# Reshaping a minibinder against phosphoribosyl-AMP cyclohydrolase

Our target was bacterial phosphoribosyl-AMP cyclohydrolase, an enzyme of histidine biosynthesis. The site spanned a helix near its N-terminus, the loop that follows, and another helix farther along the chain.

Here is the target sequence: MNQNLLWFEKLKFNNQDLIPAIAQDYRDGTVLMMAWMNSESIQKTLSTGEAHYWSRSRSQLWHKGATSGHIQKVKELFYDCDGDTILLKVEQIGDIACHTGARSCFFNAVPIYPQS

And here is the starting design, a helical minibinder of 80 residues: SLSEMEMMFPLMSLVMIMRRAKREKLSKKEVRKAARKLAKKYGFSEAERKEMRKYARESYKKYGITKEQMDALVEVFSEQ

A model of the two together, with the target as the first chain:
């Protein structure tokens, strides 16, 4: 088997055939969002160069930003050392990744208390 | 005959069925049902199905499924 065809065998999907995916801005490393991917969303992402996720709530393919124009152009795709997480380095068109209009979905801070 | 990129999704789809068949201990009937659902949804070409059958025969022991489960996969991807 060609090694390019085997890389996906290293991915560990959960019992719903999903794997978590983190989208990170390729320019400055900002973590934009986390979502879920399945085999179809991975294929569409690679074949189009645009991030596709799997919507658990709607049980359907989710072309990120298709309606708004705020698509995520994929620059790189990685999987982690255990193969249970995907990292997408993306160009976030419009600099809006969150449905709230924020650049990143990670804007709610929780206090971290000093430890002595 | 098909490029590496063109075969990625058919083979990935097959691997996912084999992993599910192992994980859930699917019967031959259940394997056929899952495989037919997949084939109906994506409409794999004859060239794609040929490579999927070949890979199933070559790899089923690696994924820990039985010969009966593998035969069910080959049967479905021999249809149409």
């Amino acid at each position: 088997m060609n090694q390019n065809l085997l890389w996906f065998e290293k991915l560990k999907f959960n019992n719903q055939d999903l794997i978590p995916a983190i989208a990170q801005d390729y320019r400055d490393g900002t973590v934009l969002m986390m979502a879920w991917m399945n085999s179809e969303s991975i294929q569409k992402t690679l074949s189009t160069g645009e991030a596709h996720y799997w919507s658990r709530s709607r049980s359907q393919l989710w072309h990120k930003g298709a309606t708004s124009g705020h698509i995520q152009k994929v620059k790189e795709l990685f999987y982690d050392c255990d193969g249970d997480t995907i990292l997408l380095k993306v160009e976030q068109i419009g600099d809006i990744a969150c449905h709230t209009g924020a650049r990143s979905c990670f804007f709610n801070a929780v206090p971290i208390y000093p430890q002595s | 005959s098909l490029s590496e990129m063109e075969m990625m999704f058919p083979l990935m789809s097959l691997v996912m069925i084999m992993r599910r068949a192992k994980r859930e201990k699917l019967s031959k009937k259940e394997v056929r049902k899952a495989a037919r659902k997949l084939a109906k949804k994506y409409g794999f070409s004859e060239a794609e199905r040929k490579e999927m059958r070949k890979y199933a025969r070559e790899s089923y022991k690696k994924y820990g499924i039985t010969k009966e489960q593998m035969d069910a996969l080959v049967e479905v991807f021999s249809e149409q």

Every structure and every effect on binding that follows came from computation, and none was measured.

At the outset, the binder's first helix lay across the target's Leu5, Phe8 and Phe13, and also met its Asp17, Ser39 and Gln43. Side chains from the binder's third helix gathered around the target's Glu9. At each step, a script made one or more replacements in the running best, and the result was compared with that design.

## Step 1: E48D and Y63F

We begin in the binder's third helix. Glu48 had no lasting contact with the target, while Tyr63 leaned on the target's Glu9 and hydrogen-bonded to it.

The modelled interface improved, and both replacements entered the running best. Asp48 stayed clear of the target, and Phe63 kept its ring against Glu9 without the hydrogen bond. Elsewhere, binder Met8 lost touch with target Leu46. The hydroxyl seemed dispensable, although this step alone could not separate the two replacements.

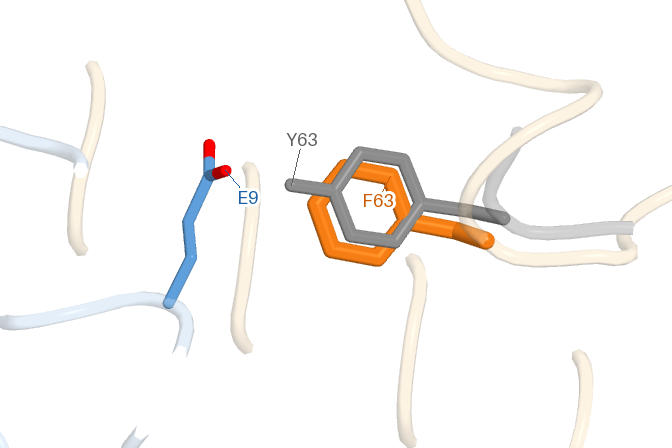
Y63F beside target Glu9, with the old side chain in gray, the new one in orange and the target in blue. Throughout, dashed lines are the polar contacts of just the one model drawn; a bond that most other predictions lack is treated as absent in the text.

## Step 2: L2K, F9I and Y42W

In the binder, loop residue Leu2 touched target Ser47, and Phe9 of the first helix rested on target Glu40 and Gln43. Binder Tyr42, in another loop, hydrogen-bonded to that same Glu40.

Together, the replacements were predicted to diminish binding, and they were dropped. Lys2 let go of Ser47, Ile9 kept only Gln43, and Trp42 touched Glu40 without a hydrogen bond. New contacts elsewhere, including a hydrogen bond from binder Ser13 to target Gln43, apparently did not compensate. We cannot blame any one replacement.

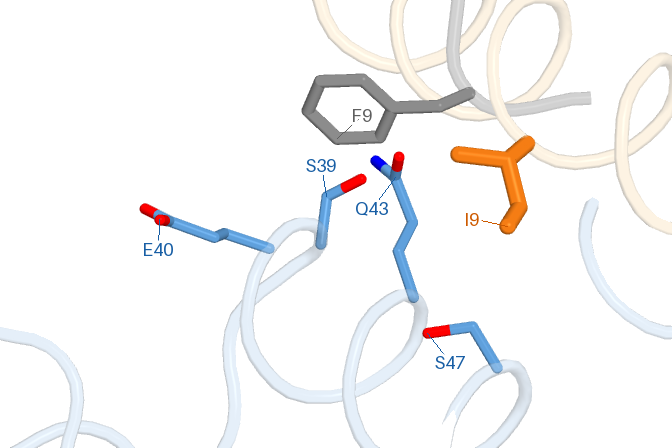
F9I with target Ser39, Glu40, Gln43 and Ser47.

## Step 3: R19K

Now look along the binder's first helix to Arg19. It lay against target Glu9 and hydrogen-bonded to the target backbone at Glu9 and Leu11.

Lysine was predicted to boost binding and was carried forward. It kept those interactions, while binder Met16 gained a contact with target Ser39. Perhaps the shorter side chain, with its compact ammonium group, reached the backbone carbonyls while letting the helix settle more comfortably.

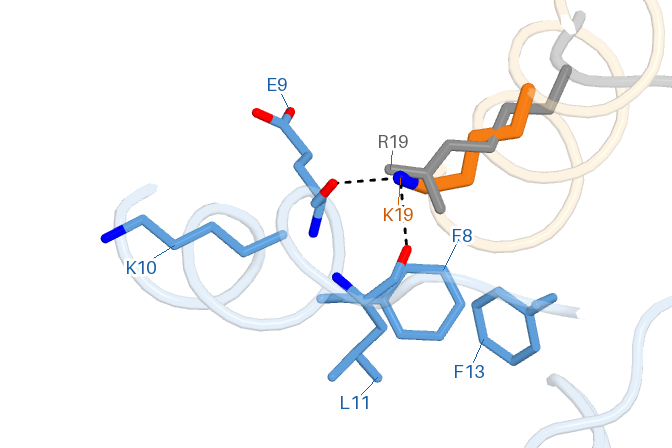
R19K among target Phe8, Glu9, Lys10, Leu11 and Phe13.

## Step 4: M16Y

One helical turn away, binder Met16 nestled among the target's Phe8, Phe13, Asp17 and Ser39.

With tyrosine there, the modelled interface deteriorated sharply, so methionine stayed. The binder could no longer be placed reliably, which left no new contacts to inspect. A plausible reading is that a slender, flexible side chain fitted a space that a rigid ring could not.

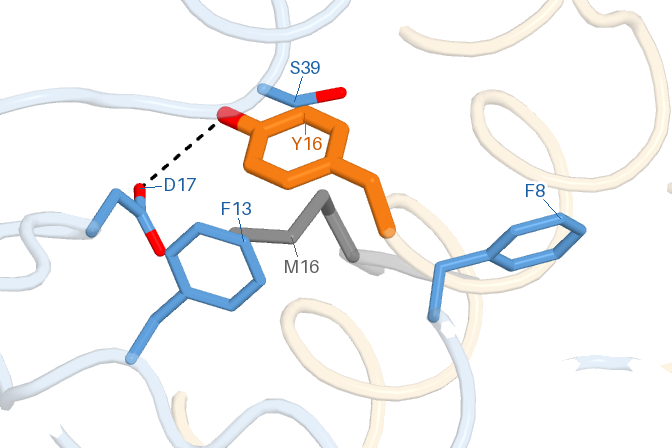
M16Y with target Phe8, Phe13, Asp17 and Ser39.

## Step 5: F63Y

Binder Phe63 rested against target Glu9, and this replacement gave the ring its hydroxyl back.

The reversal was predicted to be deleterious, and the running best kept Phe63. Notice that Tyr63 did recover its hydrogen bond to Glu9. That bond may not have repaid the cost of taking polar groups out of water. Because binder Asp48 remained, this comparison isolated a preference for phenylalanine over tyrosine.

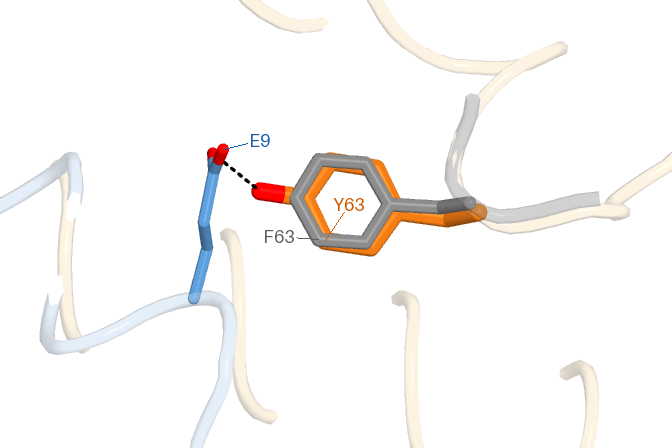
F63Y next to target Glu9.

## Step 6: F63R

Here the same binder ring, lying on target Glu9, gave way to a long, positively charged arginine.

The modelled interface deteriorated, and the replacement was set aside. Arg63 both touched Glu9 and formed a salt bridge with it, so the contacts alone did not explain the result. Possibly the charge pair returned too little for desolvating and ordering such a flexible side chain.

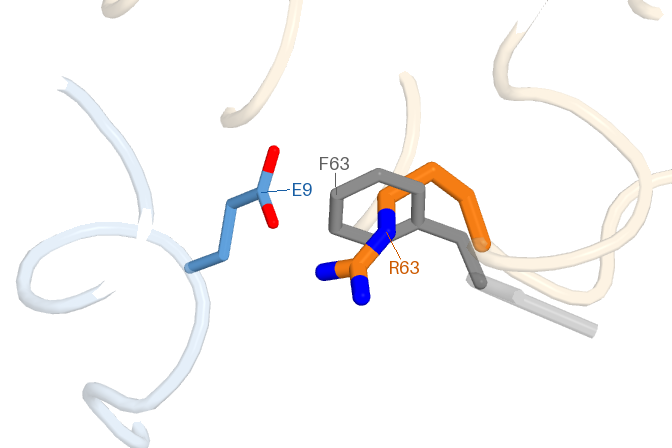
F63R next to target Glu9.

## Step 7: E4T

Glu4 sat near the beginning of the binder's first helix. It had touched target Asn2 and Leu5 in the starting design, but had no persistent partner in the running best.

Threonine was predicted to be neutral, and Glu4 remained. Thr4 found no partner either, which suggested that this position was contributing little to the interface.

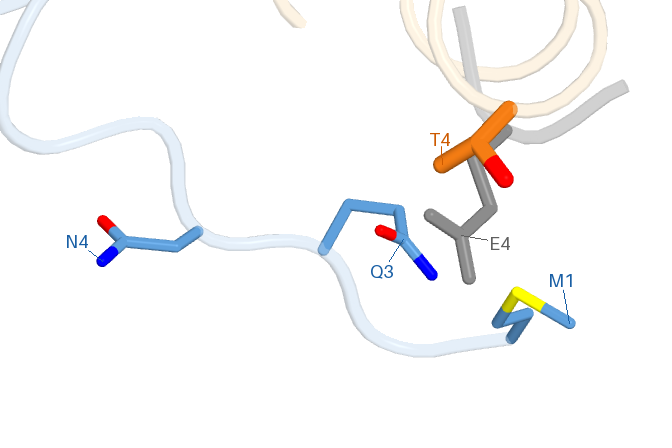
E4T with target Met1, Gln3 and Asn4.

## Step 8: M12V and M16W

Both methionines faced the target from the binder's first helix. Met12 touched target Phe8, Ile42 and Gln43, while Met16 met target Phe8, Phe13, Asp17 and Ser39.

The pair was predicted to diminish binding severely and was discarded. No dependable bound arrangement emerged. Valine might have left a gap, and tryptophan might have crowded its neighbours, but this step could not distinguish those explanations.

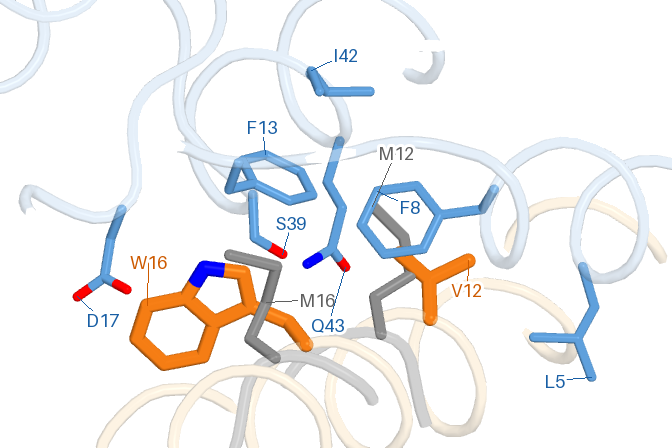
M12V and M16W with target Leu5, Phe8, Phe13, Asp17, Ser39, Ile42 and Gln43.

## Step 9: F63D

Back on the binder's third helix, a short, acidic aspartate replaced the ring that lay against target Glu9.

This was predicted to be deleterious, leaving Phe63 in place. Asp63 brought its negative charge close to that of Glu9, and the snug contact disappeared. Repulsion and the loss of nonpolar surface probably both mattered.

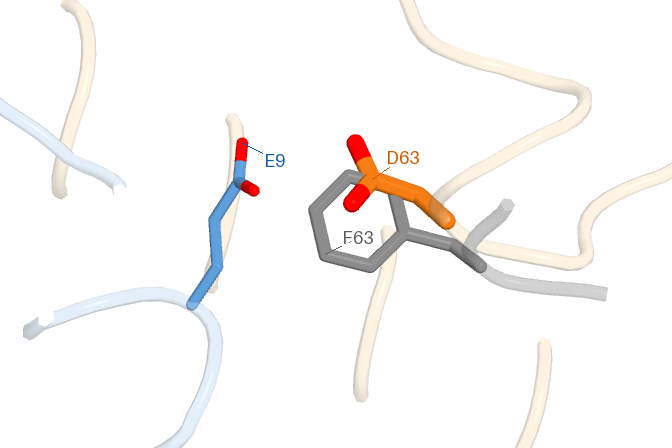
F63D next to target Glu9.

## Step 10: M16W

This time tryptophan was introduced alone, where binder Met16 touched the target's Phe8, Phe13, Asp17 and Ser39.

The modelled interface deteriorated greatly, and the running best was unchanged. The binder had no trustworthy position on the target. M16W was therefore enough to cause a loss like that in step 8, leaving the effect of M12V unknown. As with tyrosine, the likely problem was aromatic bulk.

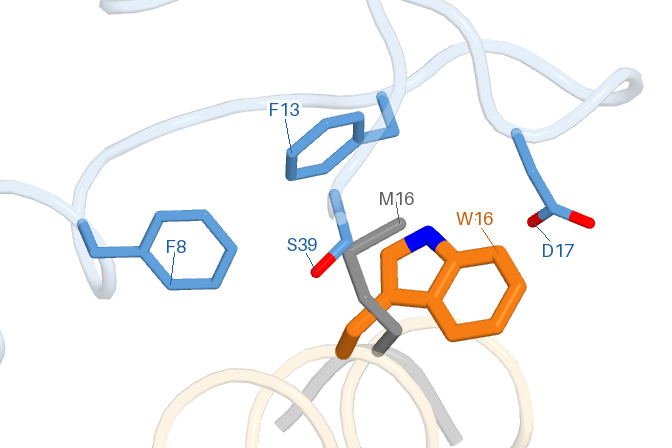
M16W with target Phe8, Phe13, Asp17 and Ser39.

## Step 11: M8H and K19H

Two histidines entered the binder's first helix. Met8 had been touching target Asn4 and Leu5, and Lys19 had lain along target Glu9, bonding to the backbone there and at Leu11.

The combination was predicted to be strongly deleterious and was not kept. His8 hydrogen-bonded to target Asn2, His19 retained only the bond to the Glu9 backbone, and contacts around the binder's N-terminus rearranged. Histidine may have been too short to do lysine's job, though either replacement could have contributed.

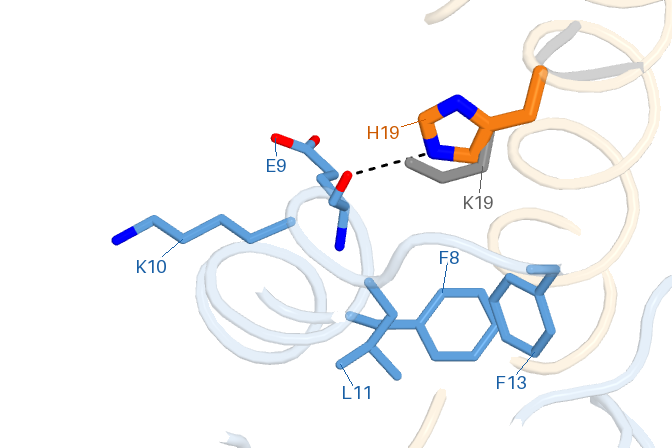
K19H among target Phe8, Glu9, Lys10, Leu11 and Phe13.

## Step 12: M5L, K19R and Y55F

In the binder's first helix, Met5 touched target Leu46 and Ser47, and Lys19 held the target backbone at Glu9 and Leu11. In its third helix, Tyr55 rested on target Leu5 and hydrogen-bonded to Glu9.

These replacements were predicted to diminish binding, and none was retained. Leu5 of the binder preserved methionine's contacts. Arg19 kept the backbone bonds but no longer lay against Glu9, and Phe55 lost its hydrogen bond. Binder Met16 also parted from target Ser39, reversing the gain of step 3. That fitted a preference for lysine, without establishing it as the cause here.

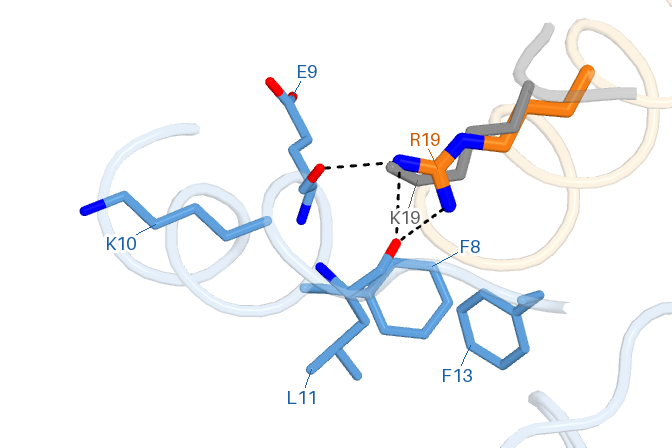
K19R among target Phe8, Glu9, Lys10, Leu11 and Phe13.

## Step 13: K19V

Next, a small, branched valine replaced binder Lys19, whose tip reached the target backbone at Glu9 and Leu11.

A large deterioration of the modelled interface followed, so lysine stayed. No convincing complex was obtained. Valine's side chain cannot donate hydrogen bonds, and I would infer that an important anchor had been removed.

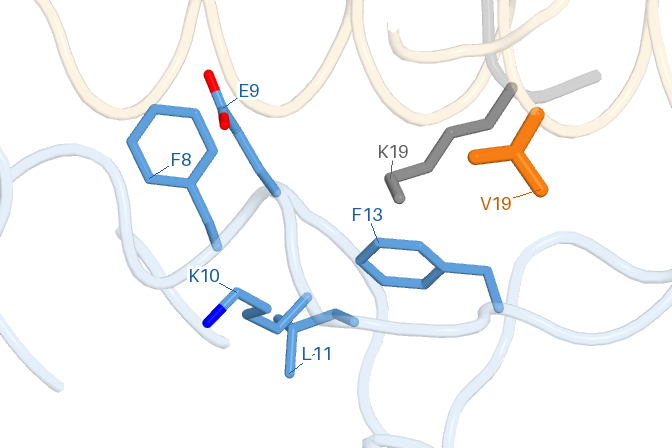
K19V among target Phe8, Glu9, Lys10, Leu11 and Phe13.

## Step 14: F9R, M12R and M16K

This step put positive charges along the binder's first helix. Phe9 had touched target Ser39, Glu40 and Gln43, while Met12 and Met16 had covered the patch around target Phe8, Phe13 and Ile42.

The trio was predicted to be highly deleterious and was rejected. Where the binder sat became uncertain. Burying charges against a largely hydrophobic surface was probably costly, although we cannot divide that cost among the replacements.

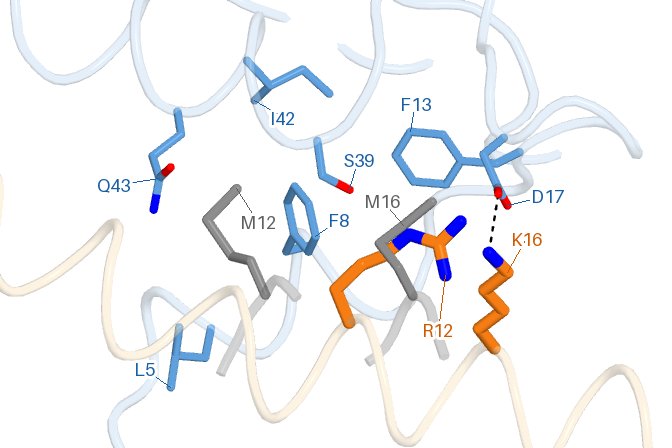
M12R and M16K with target Leu5, Phe8, Phe13, Asp17, Ser39, Ile42 and Gln43.

## Step 15: E4P and F63L

Binder Glu4 had no stable contact with the target, and binder Phe63 still leaned on target Glu9.

The modelled interface was essentially unchanged in quality, and the running best stood. Pro4 made no lasting contact, Leu63 kept touching Glu9, and binder Met8 slipped off target Leu5. Proline is often tolerated near the start of a helix, and leucine may have supplied enough nonpolar surface, although offsetting effects remained possible.

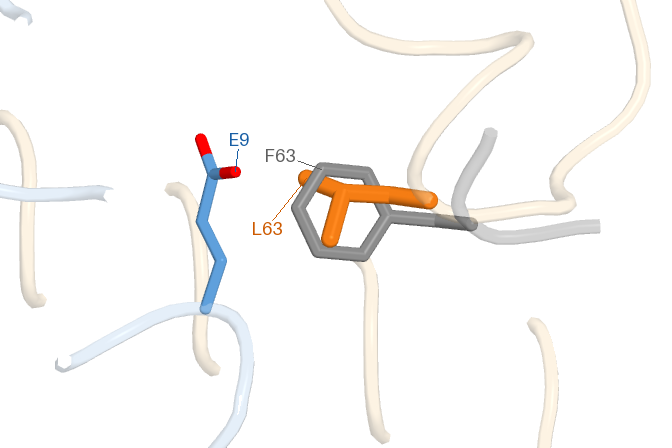
F63L next to target Glu9.

## Step 16: S13D

Ser13 sat beside Met12 in the binder's first helix, with no consistent contact of its own.

Aspartate was predicted to be beneficial and joined the running best. Asp13 hydrogen-bonded to target Ser39 and Gln43, and Gln43 also gained bonds to binder Tyr42 and the backbone of binder Phe9. That phenylalanine traded target Glu40 for Ser47, while binder Met5 lost target Leu46 and Ser47. The carboxylate probably reached donors that serine had not held, organizing a small polar network.

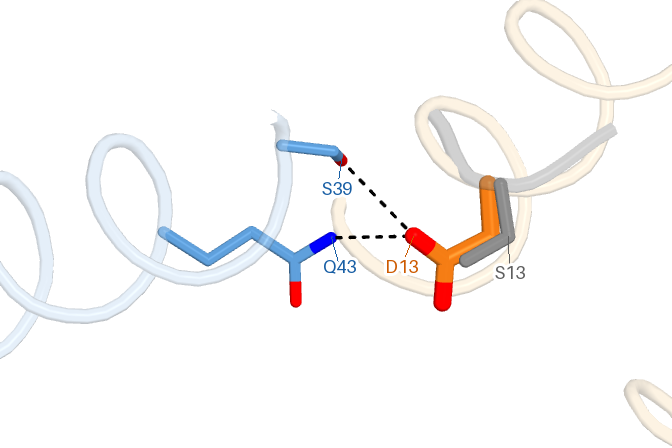
S13D with target Ser39 and Gln43.

## Step 17: F63K

Lysine now took the place of binder Phe63, at its contact with target Glu9.

The replacement was predicted to diminish binding, and phenylalanine was retained. Lys63 touched Glu9 and formed a salt bridge, but neighbouring binder Lys62 lost its own bridge to that residue. Binder Val15 picked up target Leu5. In effect, the design seemed to have surrendered a nonpolar ring merely to exchange one charge pair for another.

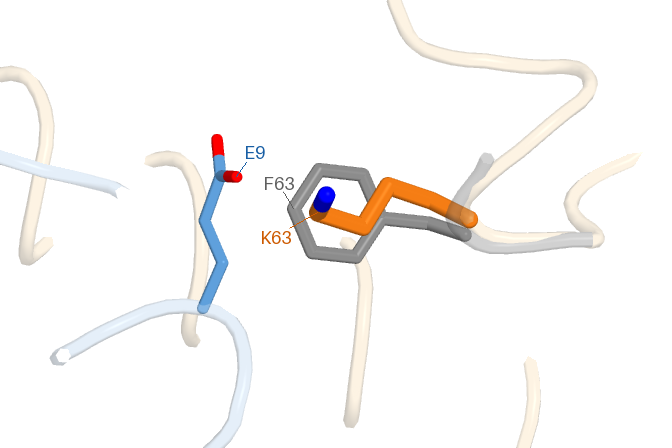
F63K next to target Glu9.

## Step 18: S1N, P10A and D71E

None of these binder residues engaged the target steadily. Ser1 was at the N-terminus, Pro10 within the first helix and Asp71 in the fourth.

The modelled interface improved, and all three replacements were kept. The new residues made no lasting target contacts either, but binder Met5 regained target Ser47, and binder Lys62 settled against target Glu9. Alanine may have relieved a proline distortion in the helix. Still, the contacts explained little, and no replacement was tested alone.

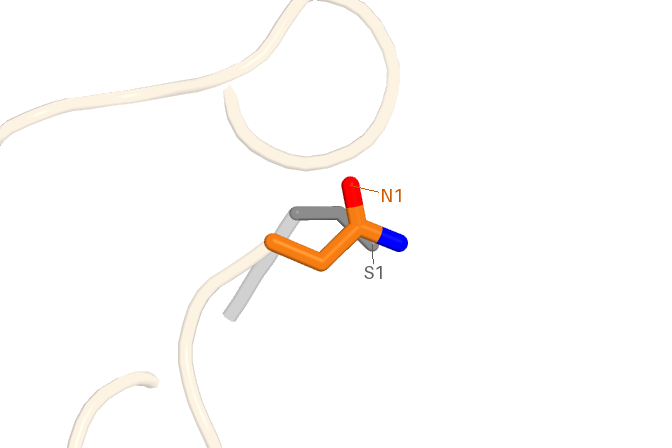
S1N, with no target residue near enough to be drawn.

## What this target wants from a binder

The overall best design came from step 18 and carried S1N, P10A, S13D, R19K, E48D, Y63F and D71E. Its interface was modelled with confidence and was greatly improved over the start.

Here is its sequence: NLSEMEMMFALMDLVMIMKRAKREKLSKKEVRKAARKLAKKYGFSEADRKEMRKYARESYKKFGITKEQMEALVEVFSEQ

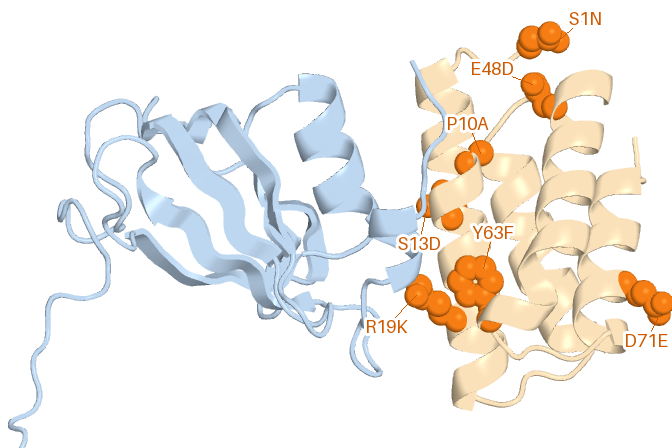
The whole final complex, with the target in pale blue, the binder in pale orange and side chains that differ from the start as orange spheres.

So what should we take away? The predictions favored a binder helix with flexible, nonpolar side chains at its centre, here Met12 and Met16 over the target's Phe8, Phe13 and Ile42. Binder Phe9, Leu11 and Val15 extended that surface. Around it, they favored well-placed polar groups: binder Lys19 for the target backbone at Glu9 and Leu11, and binder Asp13 for target Ser39 and Gln43.

Beside target Glu9, the preference at binder position 63 was nonpolar, meaning phenylalanine or perhaps leucine, with binder Tyr55 and Lys62 supplying the polar partners. Binder Arg23 paired with target Asp17, although, like Lys62, it was never varied.

The predictions argued against bulky rings at binder position 16, a short side chain at 19, and a run of positive charges along the hydrophobic face. They also disfavored a hydroxyl or a charge at position 63, even when it offered the target a hydrogen bond or a salt bridge.